Designing a minibinder against chloroplast ATP synthase subunit delta

This site posed a problem of mixed chemistry: its helices placed nonpolar side chains beside acidic and basic ones, so a binder had to cover greasy surface without burying unpaired charges. The target was chloroplastic ATP synthase subunit delta from the PX clade, and the binder was a helical protein of 74 residues. All structures and binding effects described here were computed, and none was measured in a laboratory.

Target sequence: MTNKLLSIKIADPYAEAFFQLSLSLYIKNNDPDLFYQLIFDIQDFLKLLKETPELDNFLKNPLNSNILKKNILNKIIENKFNLQTINFLNLLIDKKRIDTIQTIGKIFLEKAYEFVCIKFVEVWSTIELSQKQQENLIQKINILLGPIFSEPSVQFYKIQLTLMLDTNLLGGLIIKMGSKIIDLSLRNELQQLGKKLDITI

Starting binder: MTATERLRRRMEELREAGEDSVDALFDVYAEIYDEIDDEEERRELAREFVEWIIEHGDSSDLAAELKALMGVKV

Predicted complex (target, then binder):
């Protein structure tokens, strides 16, 4: 018990620093996908350690040099993870804190999950949307969600679109978010949304 | 003197002495972080730490990669 509480105390400044790095990148680049990629990187690394006890034991063994740990780790993760994650793991090796990575990762994920909100959105349309049209729709939905949710903290919504084709629509879009339905098929908002999405309806 | 002012002062002292490796800067940050009980103050400290490294970090480890990835091309 005492070792667990000490591990949390040691881990917290590292988790907070990586969270603030992730948040700074999110704000400056206006790119929520990068923030989610860092979340997925930490999730995937923790899963890798759980599935590969030999790697976990290697990294936690103080007899292995920091240079050796970095060389082996980087060969495994170089093409899988973002550079920010790789650099953070290398920092942990340099500070001899890689043994607390599971605690650090858990605290980081708790901070990140509290900040982000993932929304699943179904979009019903008469035509298939291009990648550009999907990006424009995601941005428009993000503007709409801000007032609807009235969140007091700074949050960005990751929109997971499910595109549905319905040839019975006379035109326009129907957007379904859980129990909420936004019907743009018969309103001026649809034509304005259509102009922004380059949809001819 | 606020915790962020103490952090800036100590990091600047390391920079002036030429001892401002990311490892040394993180040790200072972690030391001050541990003295704070308030979570919001800790978050502000961590933000100042990251921003200082991005602004003043010079090419060793994390600082150079942070600058490159935040769109500050070198």
């Amino acid at each position: 018990m005492t070792n667990k509480l000490l591990s949390i105390k040691i881990a917290d400044p590292y988790a907070e620093a990586f969270f603030q790095l992730s948040l700074s990148l999110y704000i400056k680049n206006n790119d929520p996908d990068l923030f989610y990629q860092l979340i997925f990187d930490i999730q995937d690394f923790l899963k890798l350690l759980k599935e590969t006890p030999e790697l976990d034991n290697f990294l936690k063994n103080p007899l292995n040099s920091n240079i050796l740990k970095k060389n082996i780790l980087n060969k495994i993760i170089e093409n899988k993870f973002n550079l920010q994650t790789i650099n953070f793991l290398n920092l942990l090796i340099d500070k001899k804190r890689i043994d607390t990575i599971q605690t650090i990762g858990k605290i980081f994920l708790e901070k990140a999950y509290e900040f982000v909100c993932i929304k699943f959105v179904e979009v019903w349309s008469t035509i298939e949307l291009s990648q550009k049209q999907q990006e424009n729709l995601i941005q428009k939905i993000n503007i709409l969600l801000g007032p609807i949710f009235s969140e007091p903290s700074v949050q960005f919504y990751k929109i997971q679109l499910t595109l549905m084709l319905d040839t019975n629509l006379l035109g326009g879009l129907i957007i379904k978010m859980g129990s909420k339905i936004i019907d743009l098929s018969l309103r001026n908002e649809l034509q304005q949304l259509g102009k922004k999405l380059d949809i001819t309806i | 003197m606020t915790a962020t002012e103490r952090l800036r002062r100590r990091m600047e002292e390391l920079r002036e002495a030429g001892e401002d490796s990311v490892d040394a800067l993180f040790d200072v940050y972690a030391e001050i972080y541990d003295e704070i009980d308030d979570e919001e103050e800790r978050r502000e400290l961590a933000r100042e730490f990251v921003e200082w490294i991005i602004e003043h970090g010079d090419s060793s480890d994390l600082a150079a990669e942070l600058k490159a990835l935040m769109g500050v091309k070198v």

1. The binder was changed by A68G and L69F, and predicted binding improved. In binder helix 4, L69 had rested against target Q84, whereas F69 lay against target L91. G68 grazed target N87, where alanine had made no steady contact, and binder V50 gained contact with target Q20. An aromatic ring meeting a leucine plausibly buried more nonpolar surface, although neither mutation was tested alone. Both were carried forward.

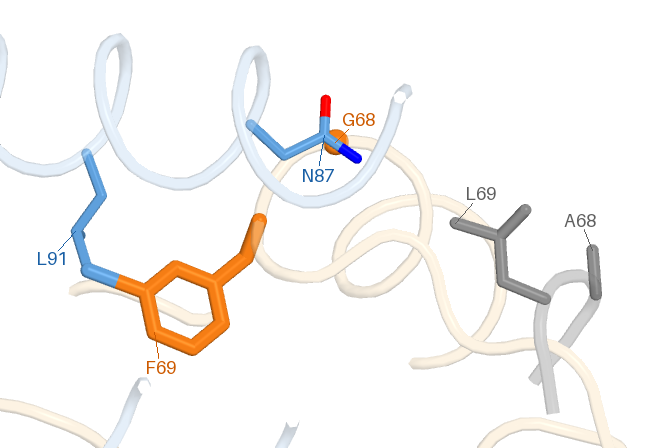
L69F and A68G near target N87 and L91, with the old binder laid onto the new pose, old side chains gray, new ones orange and target residues blue. Each close-up shows one of several predicted models, with close polar atoms joined by dashes; a bond that most other predictions lack is treated as absent in the text.

2. The outcome of Y29Q with K73R was a large predicted loss of binding, and the complex could not be modelled confidently. Binder Y29, in helix 2, had covered target P13 and A17 while hydrogen bonding to the P13 backbone. Glutamine can hydrogen bond but lacks a broad nonpolar face. Since the binder's loop residue K73 had made no steady contact, losing the tyrosine was the likelier cause.

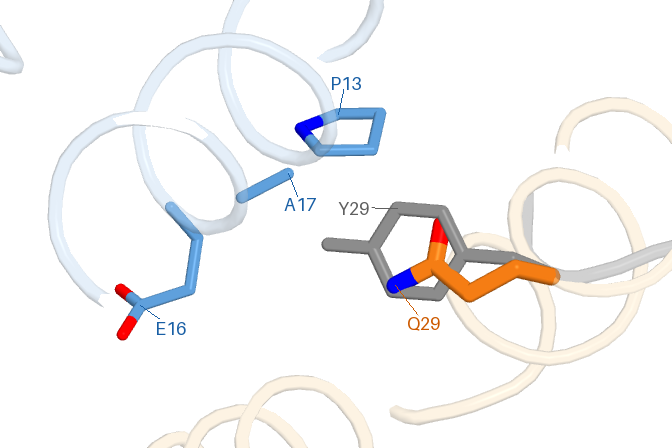
Y29Q laid onto the earlier pose, beside target P13, E16 and A17.

3. With R43D, V50T and I54H, predicted binding deteriorated sharply, leaving no reliable placement for the binder. In its helix 3, R43 had lain against target E16, V50 against target Q20 and L21, and I54 lightly against target S24 and K28. Aspartate may have been repelled by E16, and threonine may have brought an unpaired hydroxyl to L21, but the three effects could not be separated.

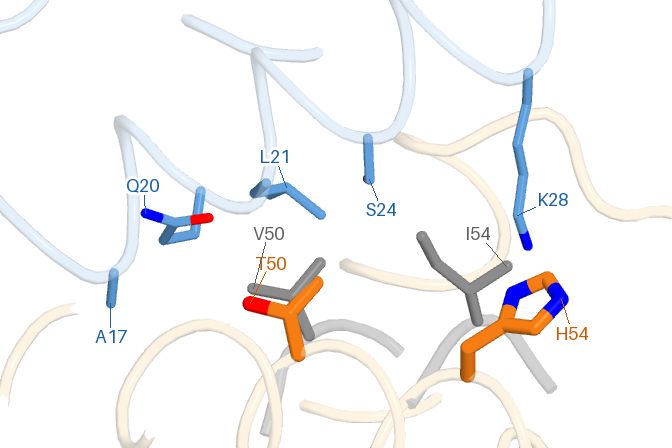
V50T and I54H beside target A17, Q20, L21, S24 and K28.

4. Carrying Y29W, R47F and I54V, the binder was predicted to bind far worse than the best design so far, again without a trustworthy arrangement. Binder R47 had only brushed target Q20, and I54 was similarly peripheral. Tryptophan is bulkier than tyrosine and lacks its hydroxyl, so it may have fitted poorly over target P13. Both replacements of Y29 thus pointed to a need for tyrosine's shape and hydrogen bond together, though neither came alone.

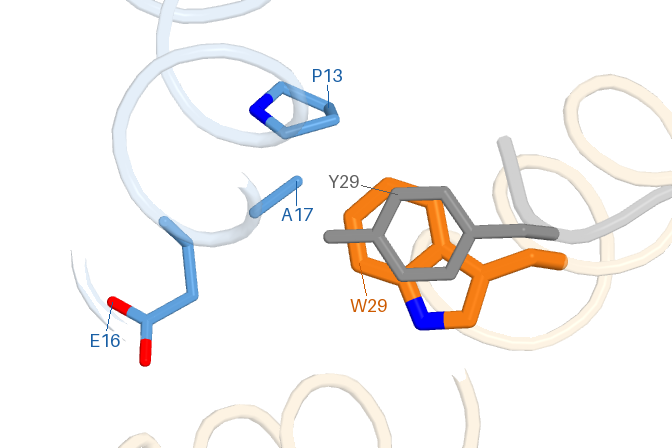
Y29W beside target P13, E16 and A17.

5. A30E and R42K together were predicted to make a tighter binder. In binder helix 2, A30 had made no steady contact. E30 reached target Y14, lying against it and hydrogen bonding to it, and formed a salt bridge with target R97. Binder K42 preserved the arginine's salt bridge to target D12, while binder F26 gained contact with target A17. The glutamate, with partners for both its carbon chain and its charge, was the probable but unisolated source of the gain. Both mutations were kept.

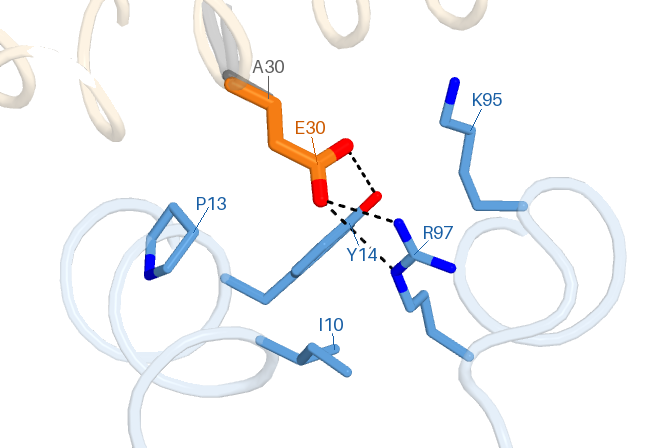
A30E among target P13, Y14, K95 and R97.

6. The D23A and E39R variant did essentially nothing to predicted binding. Binder position 23 lost its salt bridge to target K95 but retained a backbone hydrogen bond. Binder E39 had sat near the like charge of target D12, and R39 instead paired with target E114. The changes may have cancelled, or both may have mattered little. Neither was adopted.

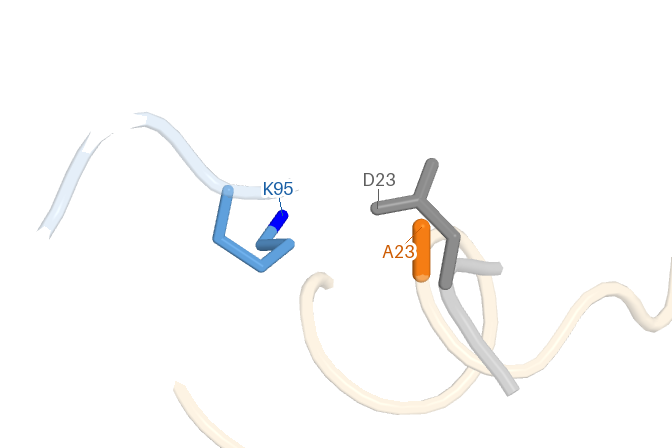
D23A beside target K95.

7. The binder was changed by G57A, M70A and K73P, which enhanced modelled binding. None of the original residues had a steady contact at this stage, and afterwards only A70 skimmed target L21. Elsewhere, binder F69 gained target L21 and binder V22 gained target K95, while binder F26 lost target A17. Alanine favors helices and proline stiffens loops, so the benefit may have been indirect; the contacts did not clearly explain it. All three were carried forward.

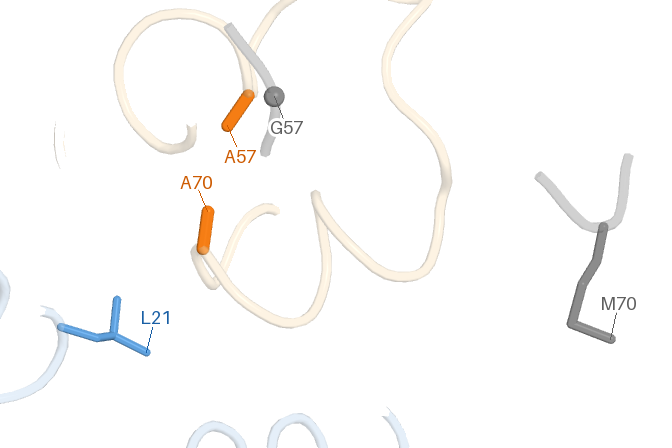
M70A and G57A with target L21, the old binder laid onto the new pose.

8. The outcome of R47L, I54M and F69A was a predicted loss of binding. Binder F69 had by now spanned target A17, L21, F88 and L91, whereas A69 met only target Q84. Binder L47 loosened the contact with target Q20, and M54 settled against target K28. Binder L66 picked up target L21, but removing the ring probably left the hydrophobic patch less well filled.

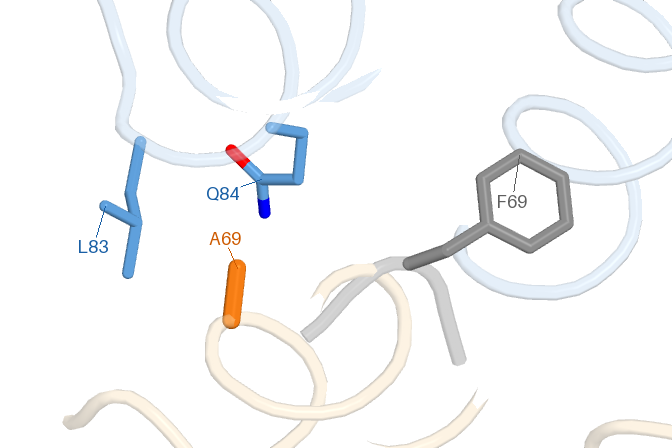
F69A near target L83 and Q84, with the old binder laid onto the new pose.

9. With V22I and R43V, computed binding remained about the same, and neither was kept. Binder I22 retained the valine's contact with target L91 but lost target K95. Binder V43 lay against target E16 as arginine had, suggesting that this contact did not require a positive charge.

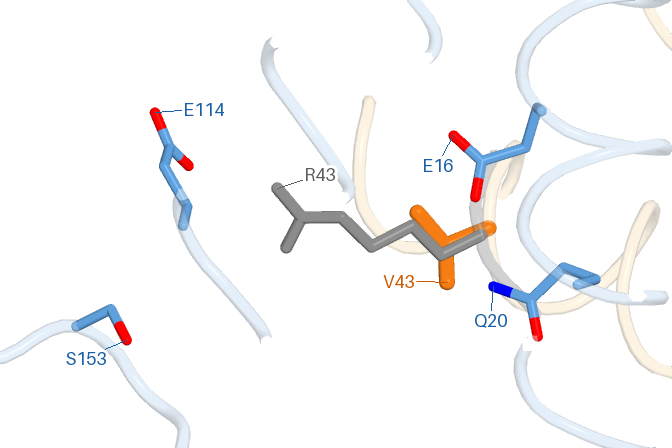
R43V with target E16, Q20, E114 and S153.

10. Carrying V22K and D34E, the binder was expected to bind worse than the best design so far. Binder K22 stayed against target L91 and formed a salt bridge with target D94, but gave up the valine's contact with target K95. Binder E34 lost the aspartate's contact with target K9. The new ion pair may not have repaid the cost of placing a charge near a leucine and another lysine.

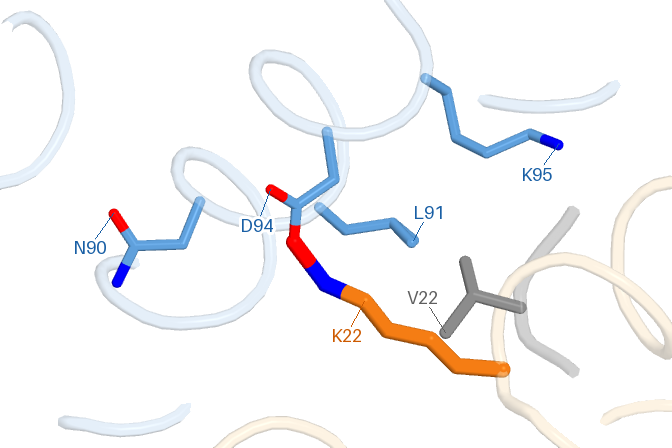
V22K among target N90, L91, D94 and K95.

11. S21T, D23E and I54F were predicted to leave the binder neither tighter nor looser. Binder position 21 stayed out of contact, and E23 kept the backbone hydrogen bond to target K95 but not the salt bridge. Binder F54 spread across target L21, S24, L25 and K28, and binder E51 engaged target S24 and K28. Meanwhile, binder V22 and V50 lost target K95 and A17, respectively, which perhaps offset those gains. The mutations were not retained.

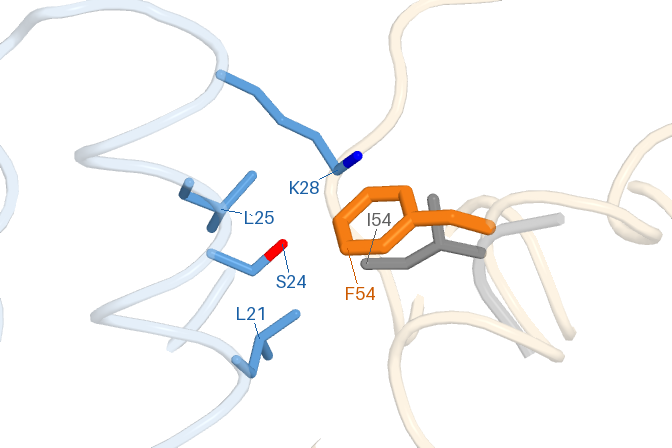
I54F beside target L21, S24, L25 and K28.

12. The Y33R and R43K variant greatly reduced predicted binding, and its position on the target became uncertain. Binder Y33, in helix 2, had hydrogen bonded to target D12 and covered target D12, P13 and E16. Arginine complemented those acids in charge, but presumably could not replace the ring against proline. R43K was conservative at a binder position that had tolerated valine, making Y33R the stronger suspect.

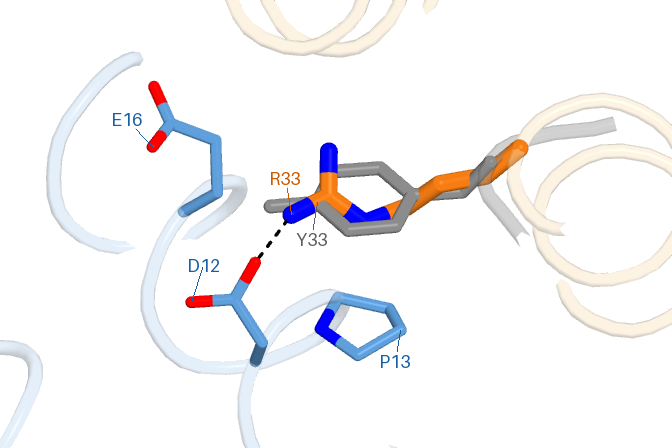
Y33R beside target D12, P13 and E16.

13. The binder was changed by D23A and K67R, with no net effect on predicted binding, and neither was kept. Binder position 67 made no steady contact with either side chain. A23 again held the backbone hydrogen bond to target K95 without the salt bridge. With no new ion pair to compensate this time, that bridge appeared dispensable.

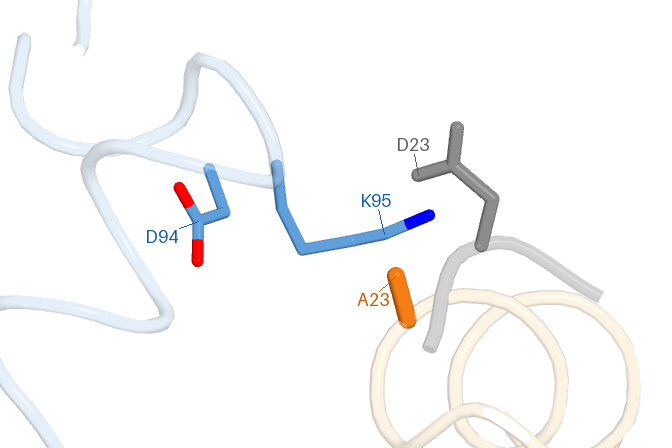
D23A near target D94 and K95.

14. The outcome of V22A, G68A and F69Y was a large loss of modelled binding. All three binder positions lost their steady contacts: 22 with target L91 and K95, 68 with target N87, and 69 with target A17, L21, F88 and L91. The tyrosine hydroxyl may have been unwelcome in that nonpolar patch, the added methyl may have disrupted the glycine's backbone hydrogen bond, and A22 may have been too short. Their individual shares remained unknown.

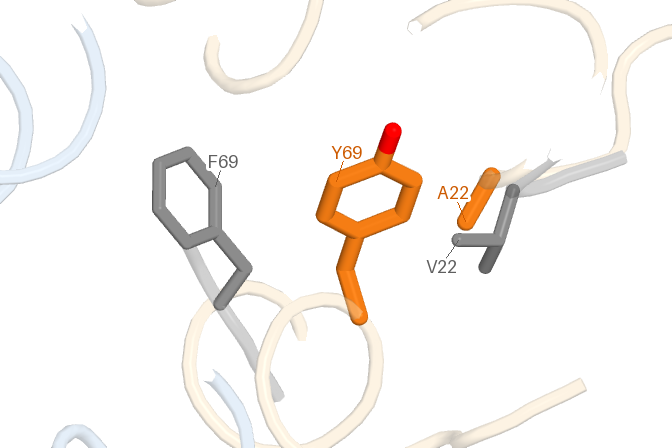
F69Y and V22A, with the old binder laid onto the new pose and no target residue close enough to draw.

15. With D34E and I54M, predicted binding persisted essentially unchanged, and neither was adopted. Binder E34 again lost target K9, while M54 only skimmed target L21, S24, L25 and K28. Their tolerance here pointed toward V22K as the liability in variant 10, and toward F69A or R47L in variant 8.

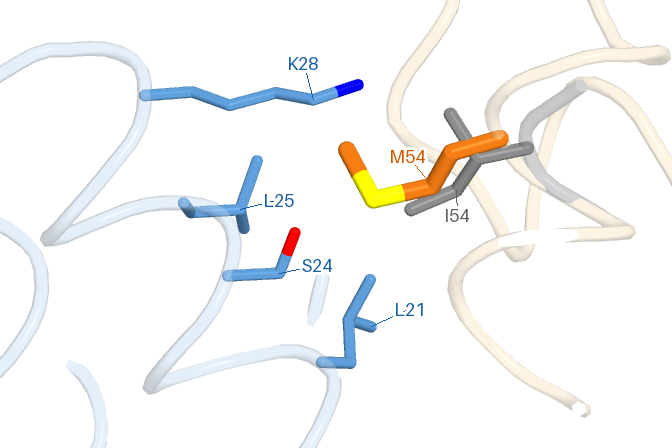
I54M beside target L21, S24, L25 and K28.

16. Carrying I54T and E65D, the binder was predicted to bind like the best design so far, which stayed in place. Binder T54 kept only a glancing contact with target K28. Shortening binder E65 withdrew its negative charge from target D94, with no evident benefit. Both positions appeared to be on the forgiving rim of the interface.

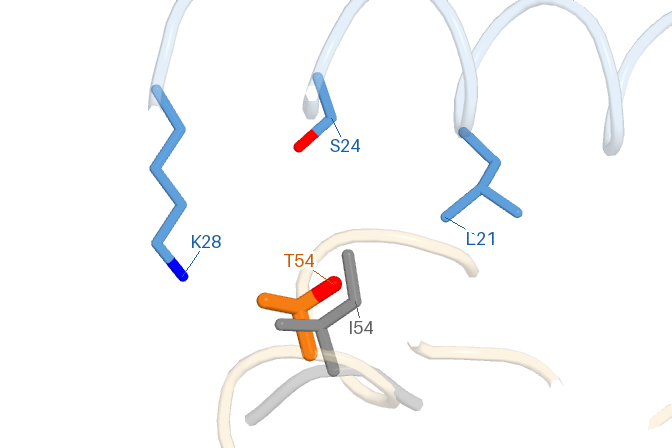
I54T near target L21, S24 and K28.

The best design overall was variant 7, which combined A30E, R42K, G57A, A68G, L69F, M70A and K73P. It was predicted to bind far better than the starting design, with a confidently modelled interface.

Final binder: MTATERLRRRMEELREAGEDSVDALFDVYEEIYDEIDDEEEKRELAREFVEWIIEHADSSDLAAELKGFAGVPV

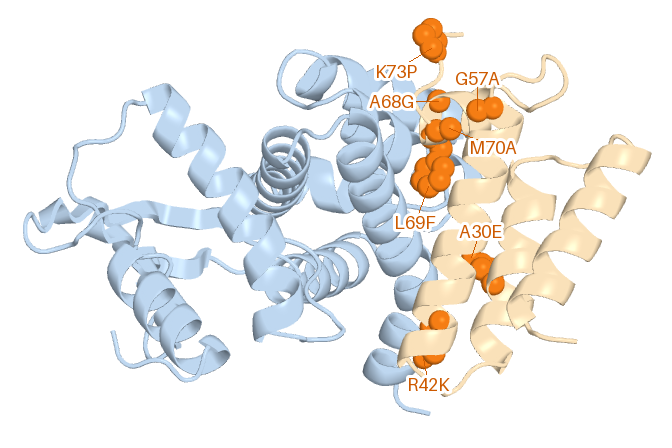
The final complex, with the target pale blue, the binder pale orange and side chains that differ from the start as orange spheres.

The predictions favored a binder with aromatic cover over the target's nonpolar surface: phenylalanine at position 69 against target A17, L21, F88 and L91, and hydrogen-bonding tyrosines at 29 and 33 around target P13. Supporting these were binder F26 against target Y14 and L91, aliphatic side chains at binder positions 22 and 50, and glycine at 68 beside target N87. The favored charges were a glutamate at binder position 30 for target Y14 and R97, and a base at 42 for target D12. Binder positions 23, 34, 54 and 65 tolerated some variation. Although every mutation was tested in combination, the predictions argued against replacing either tyrosine, shrinking F69 or giving it a hydroxyl, putting lysine at 22, or combining an acid at 43 with more polar side chains at 50 and 54.